# Fitting a helical minibinder to a tetratricopeptide repeat protein

The chemical problem at this site is to cover greasy side chains while satisfying the polar groups among them. The target, a tetratricopeptide repeat protein from Planctomycetota, presents a largely helical surface where leucines, methionines and phenylalanines mingle with hydroxyls and charges.

Target sequence: MPGASEARMTDTSKEHYLRGLALFGEQKHVEAIEEYRKALELEPDDADVLLALATAQMNAGLLDDAVTSGKRVVELDGDDPFGHTSLSMIYMRKGMIEEAEKEQATARMLSWKRELAQNPDAPPPSGAIDVVQ

Starting binder, 67 residues: DEEEDEEERRELEAIIRRILRALLLIYMERAANRQDDDEDDEDEDEELQALWRAAVEILEELVEERR

In silico complex, binder last:
């Protein structure tokens, strides 16, 4: 019986997330990671928290953990180029250049596909529609 | 404080979350480009951290003020 407290536990997940964001801004990366993990215990499918977690892990030098978290972001939001861009940066920091290039290419392709889906009447080279001239 | 205010709060929260994601990428880009140089990144850190704190504070107010 997951019960009526899920809405309040969702709010508690947001509180852990917000506390982690504040700690990250103070460069307290280990403490931020702990709060993000608590938020994910309550809301395991929160890609924003996972992205914040990957960033804190990368800035703390925990690169293997950052890859795991970044892959989770991609698994949850496979059409979102931000996850692939994040993985590319983490791979680059680890010196894994081929993996970084593959993720960057995937991010570019996904960004292009999202523009096409939002502009179904756009001509085939449509990315320029959002460019301010 | 009616349904229209709640929808406006949701829109603002979505905007703030997008800003936070953009700031996160900046933090990641700086970590990936790590600089062994002396100290010029300190001024950029202060502005980035101020933007970060402002975005977090706005998000906290939006979450606390939901209904």

The binder's first helix lays Leu24, Leu25 and Met28 across the target's Leu51, Thr55, Phe82 and Met89, while its Arg17 and Arg21 pair with target Asp48 and Asp80. Its second helix covers target Leu18, Leu21 and Phe24.

All structures and changes in binding described here are computed, and none is measured. Each candidate is compared with the template, the best design so far, and edits always refer to the binder.

## 1. Glu13Pro + Ala31Lys + Gln49Glu

Glu13Pro + Ala31Lys + Gln49Glu, applied to this binder, yields a much looser predicted complex. Position 13 loses its salt bridge to target Lys14, and proline may also distort the first helix. Lys31 trades target Met58 for Asn59, keeping its backbone hydrogen bond to target Arg93. Glu49 gains a hydrogen bond to target Gln27 and binder Leu25 reaches target Thr85, apparently without compensating.

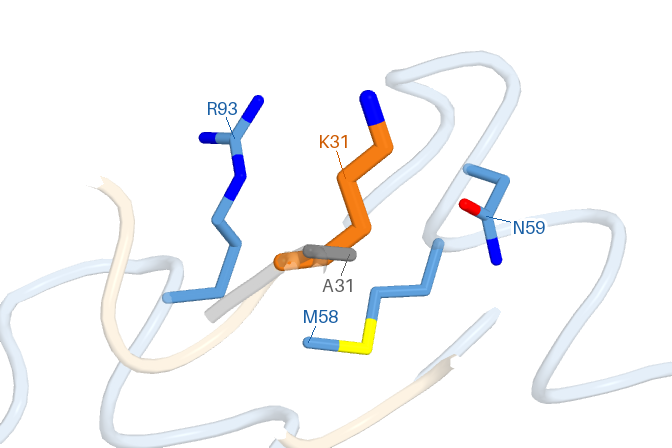
Ala31Lys beside target Met58, Asn59 and Arg93, with the old side chain gray, the new one orange and target residues blue. These views use one predicted model apiece and draw its polar contacts as dashes; only those that persist from model to model count as bonds in the text.

## 2. Glu13Trp + Arg17His + Glu60Trp

Glu13Trp + Arg17His + Glu60Trp seems to leave predicted affinity intact. The salt bridges to target Lys14 and Asp48 go, but Trp13 rests on target Lys14 and Leu18, and His17 hydrogen-bonds to target Tyr17 while touching Asp48. Trp60 extends from target Leu18 to Glu15 and Arg19. New packing plausibly offsets the lost ion pairs, and the template stays.

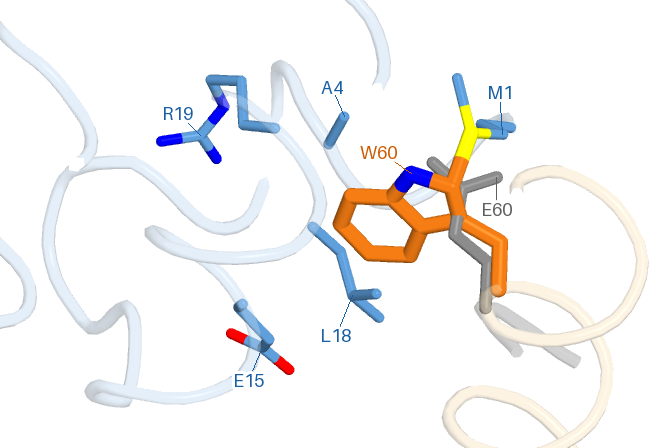
Glu60Trp with target Glu15, Leu18 and Arg19.

## 3. Ala32Glu + Val56Ile + Leu59Gln

The bottom line on Ala32Glu + Val56Ile + Leu59Gln is poorer predicted binding. Glu32 keeps target Met89 and adds Met92, while Ile56 and Gln59 retain target Leu21 and Leu18, respectively. The contacts alone do not explain the decline, though placing a carboxylate and an amide against hydrophobic side chains may cost hydration.

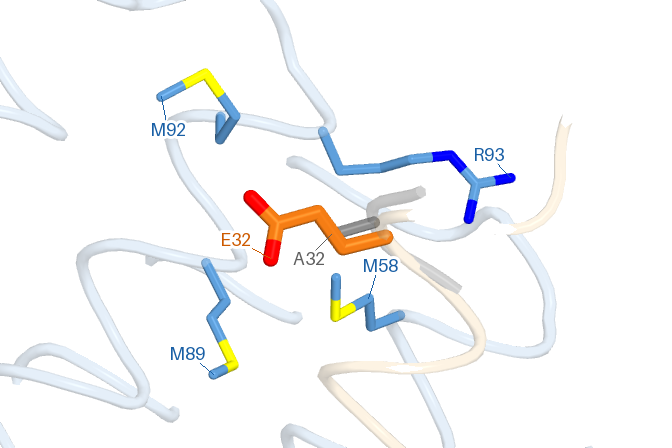
Ala32Glu near target Met58, Met89, Met92 and Arg93.

## 4. Arg17Glu + Arg21Phe + Leu59Ile

Our calculations indicate that Arg17Glu + Arg21Phe + Leu59Ile strongly disfavors complex formation. No reliable binding geometry emerges, so we must reason from the template. There the arginines pair with target Asp48 and Asp80; these edits remove both positive charges and put an acid where it could repel Asp48. Ile59 also changes the shape offered to target Leu18.

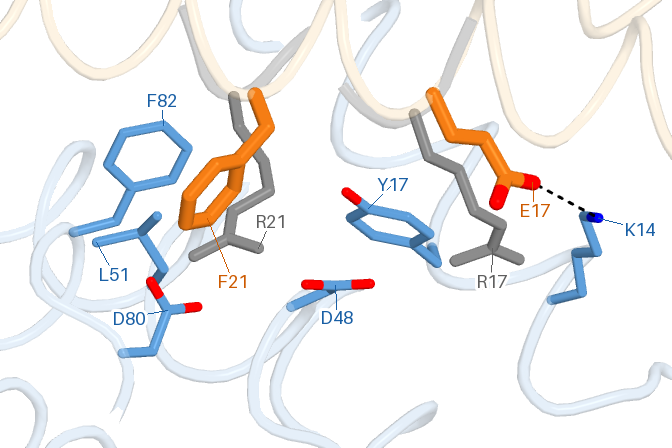
Arg21Phe and Arg17Glu with target Lys14, Tyr17, Asp48, Leu51, Asp80 and Phe82.

## 5. Met28Phe + Glu29Ala

Met28Phe + Glu29Ala gives a binder predicted to hold the target more loosely. Phe28 keeps methionine's contacts with target Thr55, Met58, Ser86, Met89 and Ile90 and adds Leu51 and Ala54. Ala29 still touches target Met89. Broader contact need not mean better fit: the rigid ring may crowd this hollow, although the lost glutamate could also matter.

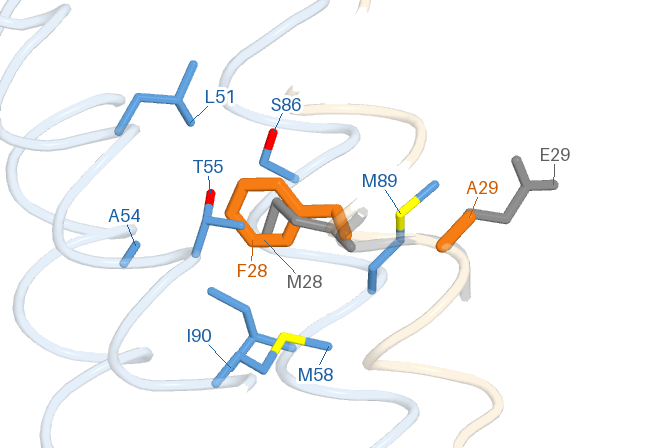
Met28Phe and Glu29Ala with target Leu51, Ala54, Thr55, Met58, Ser86, Met89 and Ile90.

## 6. Ile15Ala + Ala31Asn + Gln49Arg

Ile15Ala + Ala31Asn + Gln49Arg appears to leave computed affinity where it was. Asn31 stays against target Met58 and hydrogen-bonds to target Asn59 and Arg93, so a small amide seems acceptable here. Position 15 has no lasting target contact with either side chain, and position 49 still only grazes target Gly25 and Gln27. The template is unchanged.

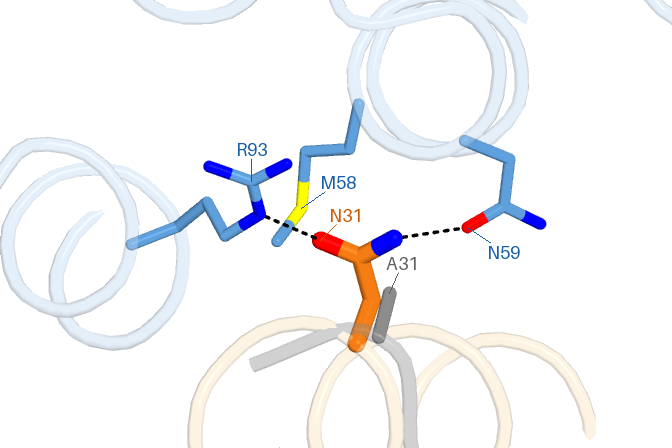
Ala31Asn with target Met58, Asn59 and Arg93.

## 7. Leu24Lys + Met28Gln

For Leu24Lys + Met28Gln, the bottom line is improved predicted binding. Lys24 preserves leucine's packing on target Leu51 and Ala52 while hydrogen-bonding to target Tyr17 and the Asp48 backbone. Gln28 gives up target Ile90, retains Met58 and Met89, and hydrogen-bonds to Thr55 and Ser86. Both side chains seem to suit a mixed surface, with carbon stems for packing and polar tips for pairing. Their shares of the gain cannot be separated, and both enter the template.

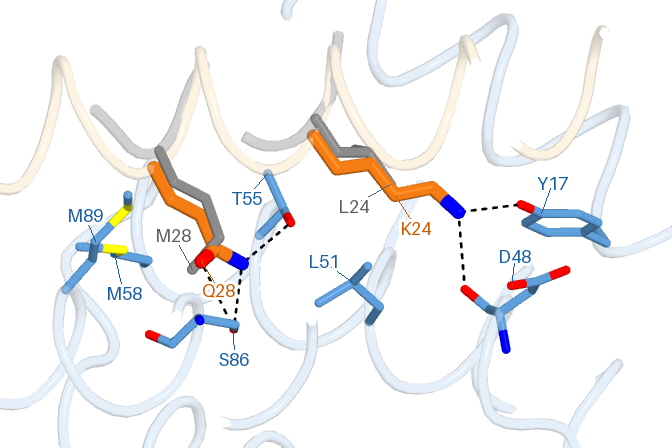
Met28Gln and Leu24Lys with target Tyr17, Asp48, Leu51, Thr55, Met58, Ser86 and Met89.

## 8. Leu25Ile + Asp45Tyr + Val63Ile

The calculations indicate that Leu25Ile + Asp45Tyr + Val63Ile favors complex formation. Ile25 adds target Met89 to its contacts with Phe82, Thr85 and Ser86. Tyr45 lies against target Gln27 and hydrogen-bonds to it, where aspartate had no steady partner. Ile63 stays on target Lys14 and Leu18.

Elsewhere, binder Arg18 gains a salt bridge to target Asp80 and packs on Phe82, albeit near the positive Arg114, while binder Ala32 and Val56 lose target Met89 and Ala22, respectively. The benefit may be spread over these adjustments, and all three edits are carried forward.

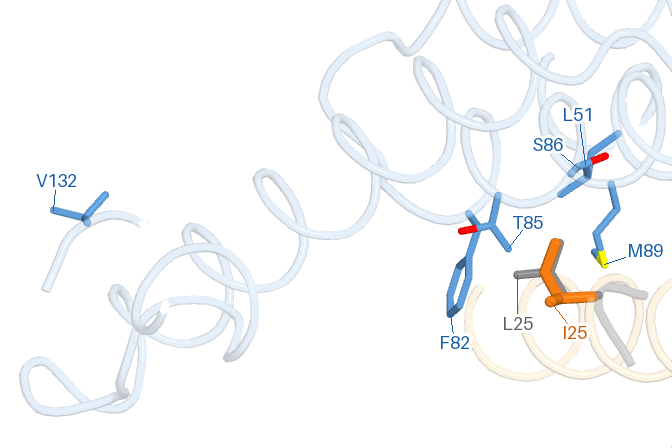
Leu25Ile with target Leu51, Phe82, Thr85, Ser86 and Met89.

## 9. Arg17His + Lys24Trp + Val56Ile

Applied to this template, Arg17His + Lys24Trp + Val56Ile yields a far looser predicted binder, with no dependable pose. His17 was tolerated in candidate 2, and Ile56 kept its contact with target Leu21 in candidate 3. Suspicion therefore falls on Trp24, whose indole may be too bulky for the space lysine occupies by target Tyr17, Leu51 and Ala52.

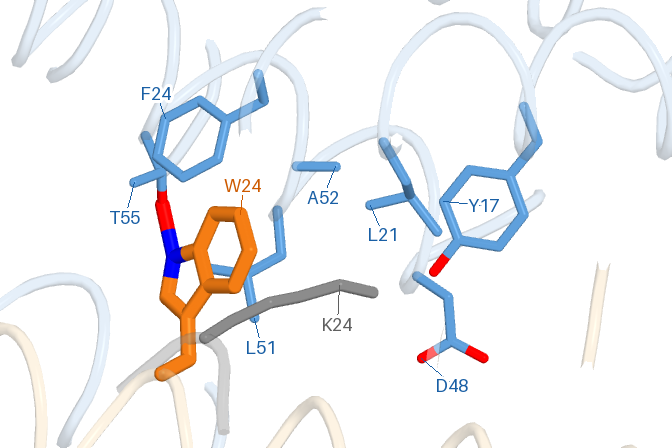
Lys24Trp with target Tyr17, Asp48, Leu51, Ala52 and Thr55.

## 10. Ala22Arg + Ala31Glu

Ala22Arg + Ala31Glu seems to diminish predicted affinity sharply, leaving the binder's placement uncertain. In the template, Ala22 touches target Phe82, and Ala31 sits against target Asn59 with its backbone bonded to Arg93. Long, charged replacements may not fit these close approaches, and Arg22 adds positive charge beside the binder's Arg18 and Arg21.

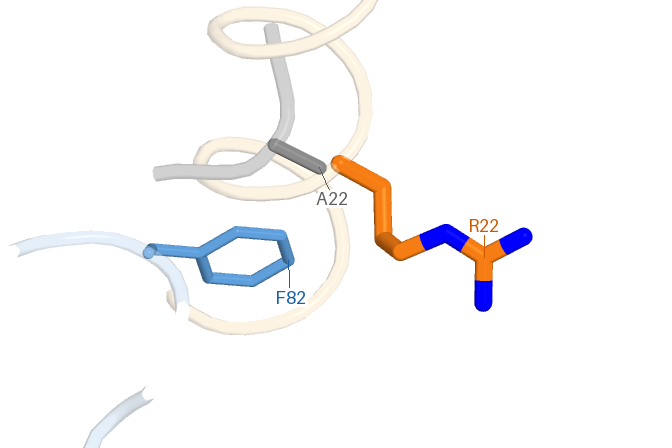
Ala22Arg by target Phe82, with the variant laid onto the template's pose.

## 11. Arg17Lys + Leu59Val

The bottom line on Arg17Lys + Leu59Val is much poorer predicted binding, without a convincing docked structure. Lysine keeps the charge that pairs with target Asp48 but changes its reach and geometry. Valine shortens the side chain covering target Leu18 and is less favorable in a helix. Since position 17 once accepted histidine, I lean toward Val59 as the cause, but neither edit is isolated.

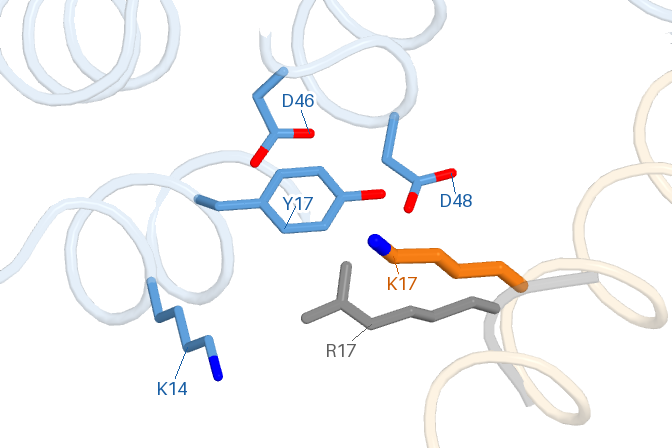
Arg17Lys near target Lys14, Tyr17, Asp46 and Asp48, with the variant superposed on the template's pose.

## 12. Lys24Leu + Gln49Arg

By our calculations, Lys24Leu + Gln49Arg disfavors complex formation. Leu24 still packs on target Leu51, Ala52 and Thr55 but cannot hydrogen-bond to Tyr17 or the Asp48 backbone. Binder Ala31 also leaves target Asn59, while binder Glu13 recovers its salt bridge to target Lys14. Arg49 remains peripheral, as in the neutral candidate 6, which points to position 24 as the likelier source of the loss.

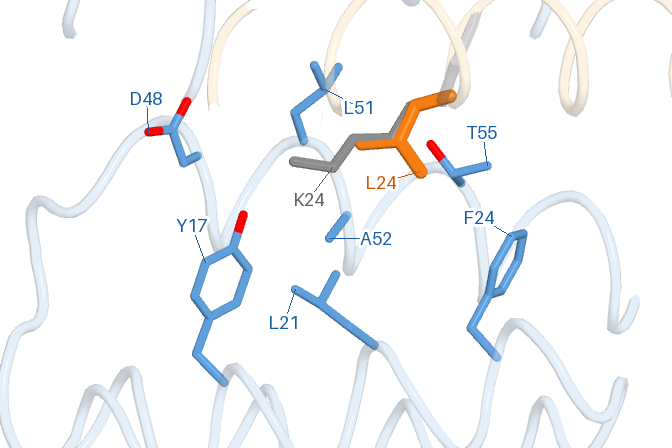
Lys24Leu with target Tyr17, Asp48, Leu51, Ala52 and Thr55.

## 13. Gln28Leu + Trp52His

Gln28Leu + Trp52His produces a binder predicted to be far looser, with no trustworthy pose. Leucine cannot reproduce glutamine's hydrogen bond to target Ser86. Histidine offers much less surface than Trp52, which covers target Leu21 and Phe24 and hydrogen-bonds to the Leu21 backbone. Both helices may thus lose a foothold at once.

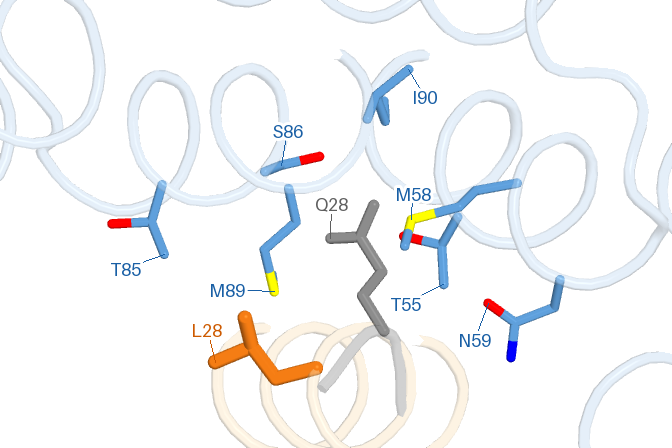
Gln28Leu among target Thr55, Met58, Ser86 and Met89, with the variant placed in the template's pose.

## 14. Arg21Phe + Ala22Met + Arg66Lys

Arg21Phe + Ala22Met + Arg66Lys appears to cut computed affinity severely, and no credible complex forms. The template's Arg21 bridges target Asp48, Asp77 and Asp80 while packing on Leu51 and Phe82; phenylalanine would leave those acids without this partner. Met22 adds bulk against target Phe82, whereas Lys66 merely preserves a positive charge near target Lys14.

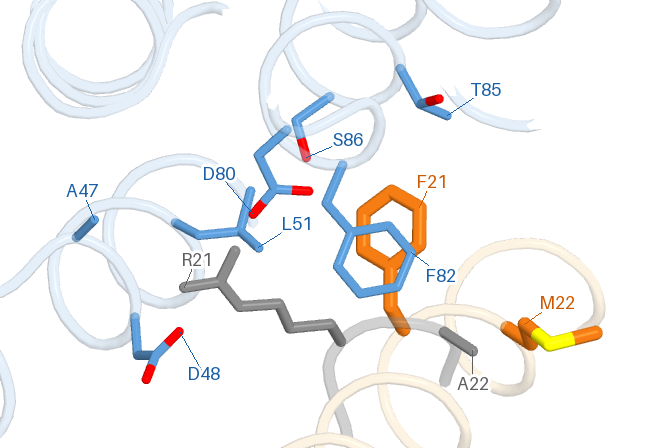
Arg21Phe and Ala22Met with target Asp48, Leu51, Asp80 and Phe82.

## 15. Lys24Met + Glu60Arg + Ile63Leu

With Lys24Met + Glu60Arg + Ile63Leu, the bottom line is predicted binding unaffected. Met24 loses lysine's hydrogen bonds but keeps target Leu51, Ala52 and Thr55. Arg60 still touches target Leu18, and Leu63 retains target Lys14 and Leu18. Given leucine's showing in candidate 12, an unbranched, flexible chain may matter at position 24, unless the accompanying edits mask a loss. The template stays.

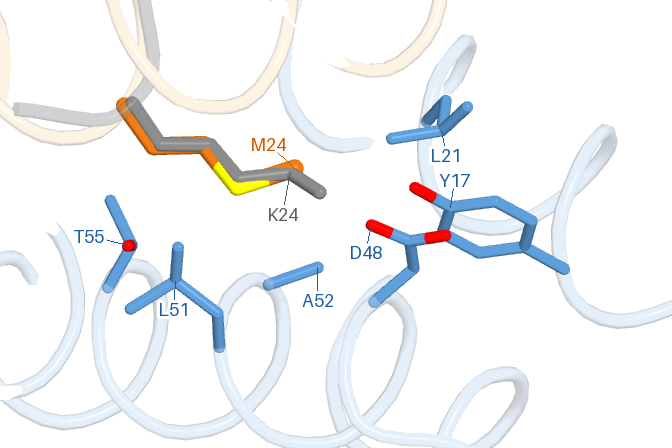
Lys24Met with target Tyr17, Asp48, Leu51, Ala52 and Thr55.

## 16. Arg21Tyr + Ile63Gln + Arg66Lys

Our calculations show Arg21Tyr + Ile63Gln + Arg66Lys strongly disfavoring complex formation, with the pose unresolved. Tyrosine's hydroxyl is probably no substitute for arginine's charge among the target's aspartates. Gln63 also brings an amide to target Leu18, while Lys66 retains the charge near target Lys14. Every aromatic at position 21 accompanies a large predicted loss, though always alongside other edits.

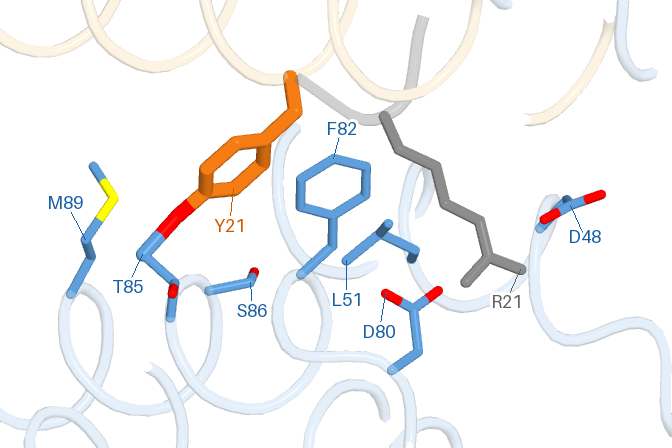
Arg21Tyr with target Asp48, Leu51, Asp80 and Phe82.

## What this target asks of a binder

The best design is candidate 8, carrying Leu24Lys + Leu25Ile + Met28Gln + Asp45Tyr + Val63Ile. It is predicted to bind better than the start, through a confidently modelled interface.

Final sequence: DEEEDEEERRELEAIIRRILRALKIIYQERAANRQDDDEDDEDEYEELQALWRAAVEILEELIEERR

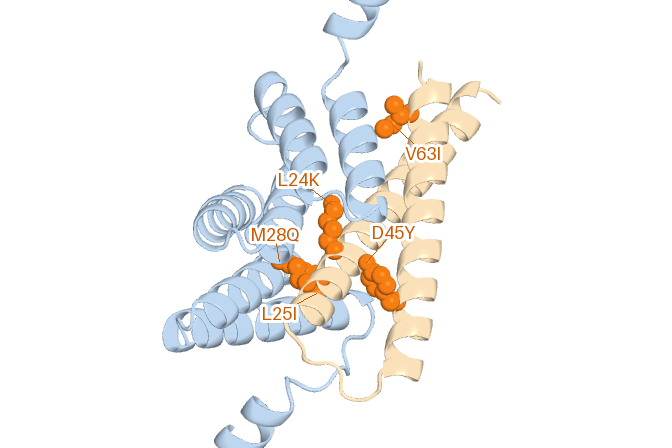
The final complex, with the target pale blue, the binder pale orange and side chains that differ from the start as orange spheres.

On the binder's first helix, the predictions favor arginine at 21 facing the target's aspartates, supported by Arg17 and Arg18. They favor slender chains at 24 and 28, with lysine reaching target Tyr17 and glutamine reaching target Ser86. Between these, binder Ile25 covers target Phe82 and Met89, while positions 22 and 31 seem best kept small.

On the second helix, the favored arrangement has Tyr45 at target Gln27, Trp52 over target Leu21 and Phe24, and Leu59 with isoleucine or leucine at 63 against target Leu18. Binder position 60 appears permissive.

Because the edits come in groups, the cautions are inferences. The predictions argue against aromatics at binder positions 21, 24 and 28, long charged residues at 22 and 31, proline in the first helix, and replacing Trp52 or Leu59. They favor covering the hydrophobic patches while giving the nearby acids and hydroxyls a partner.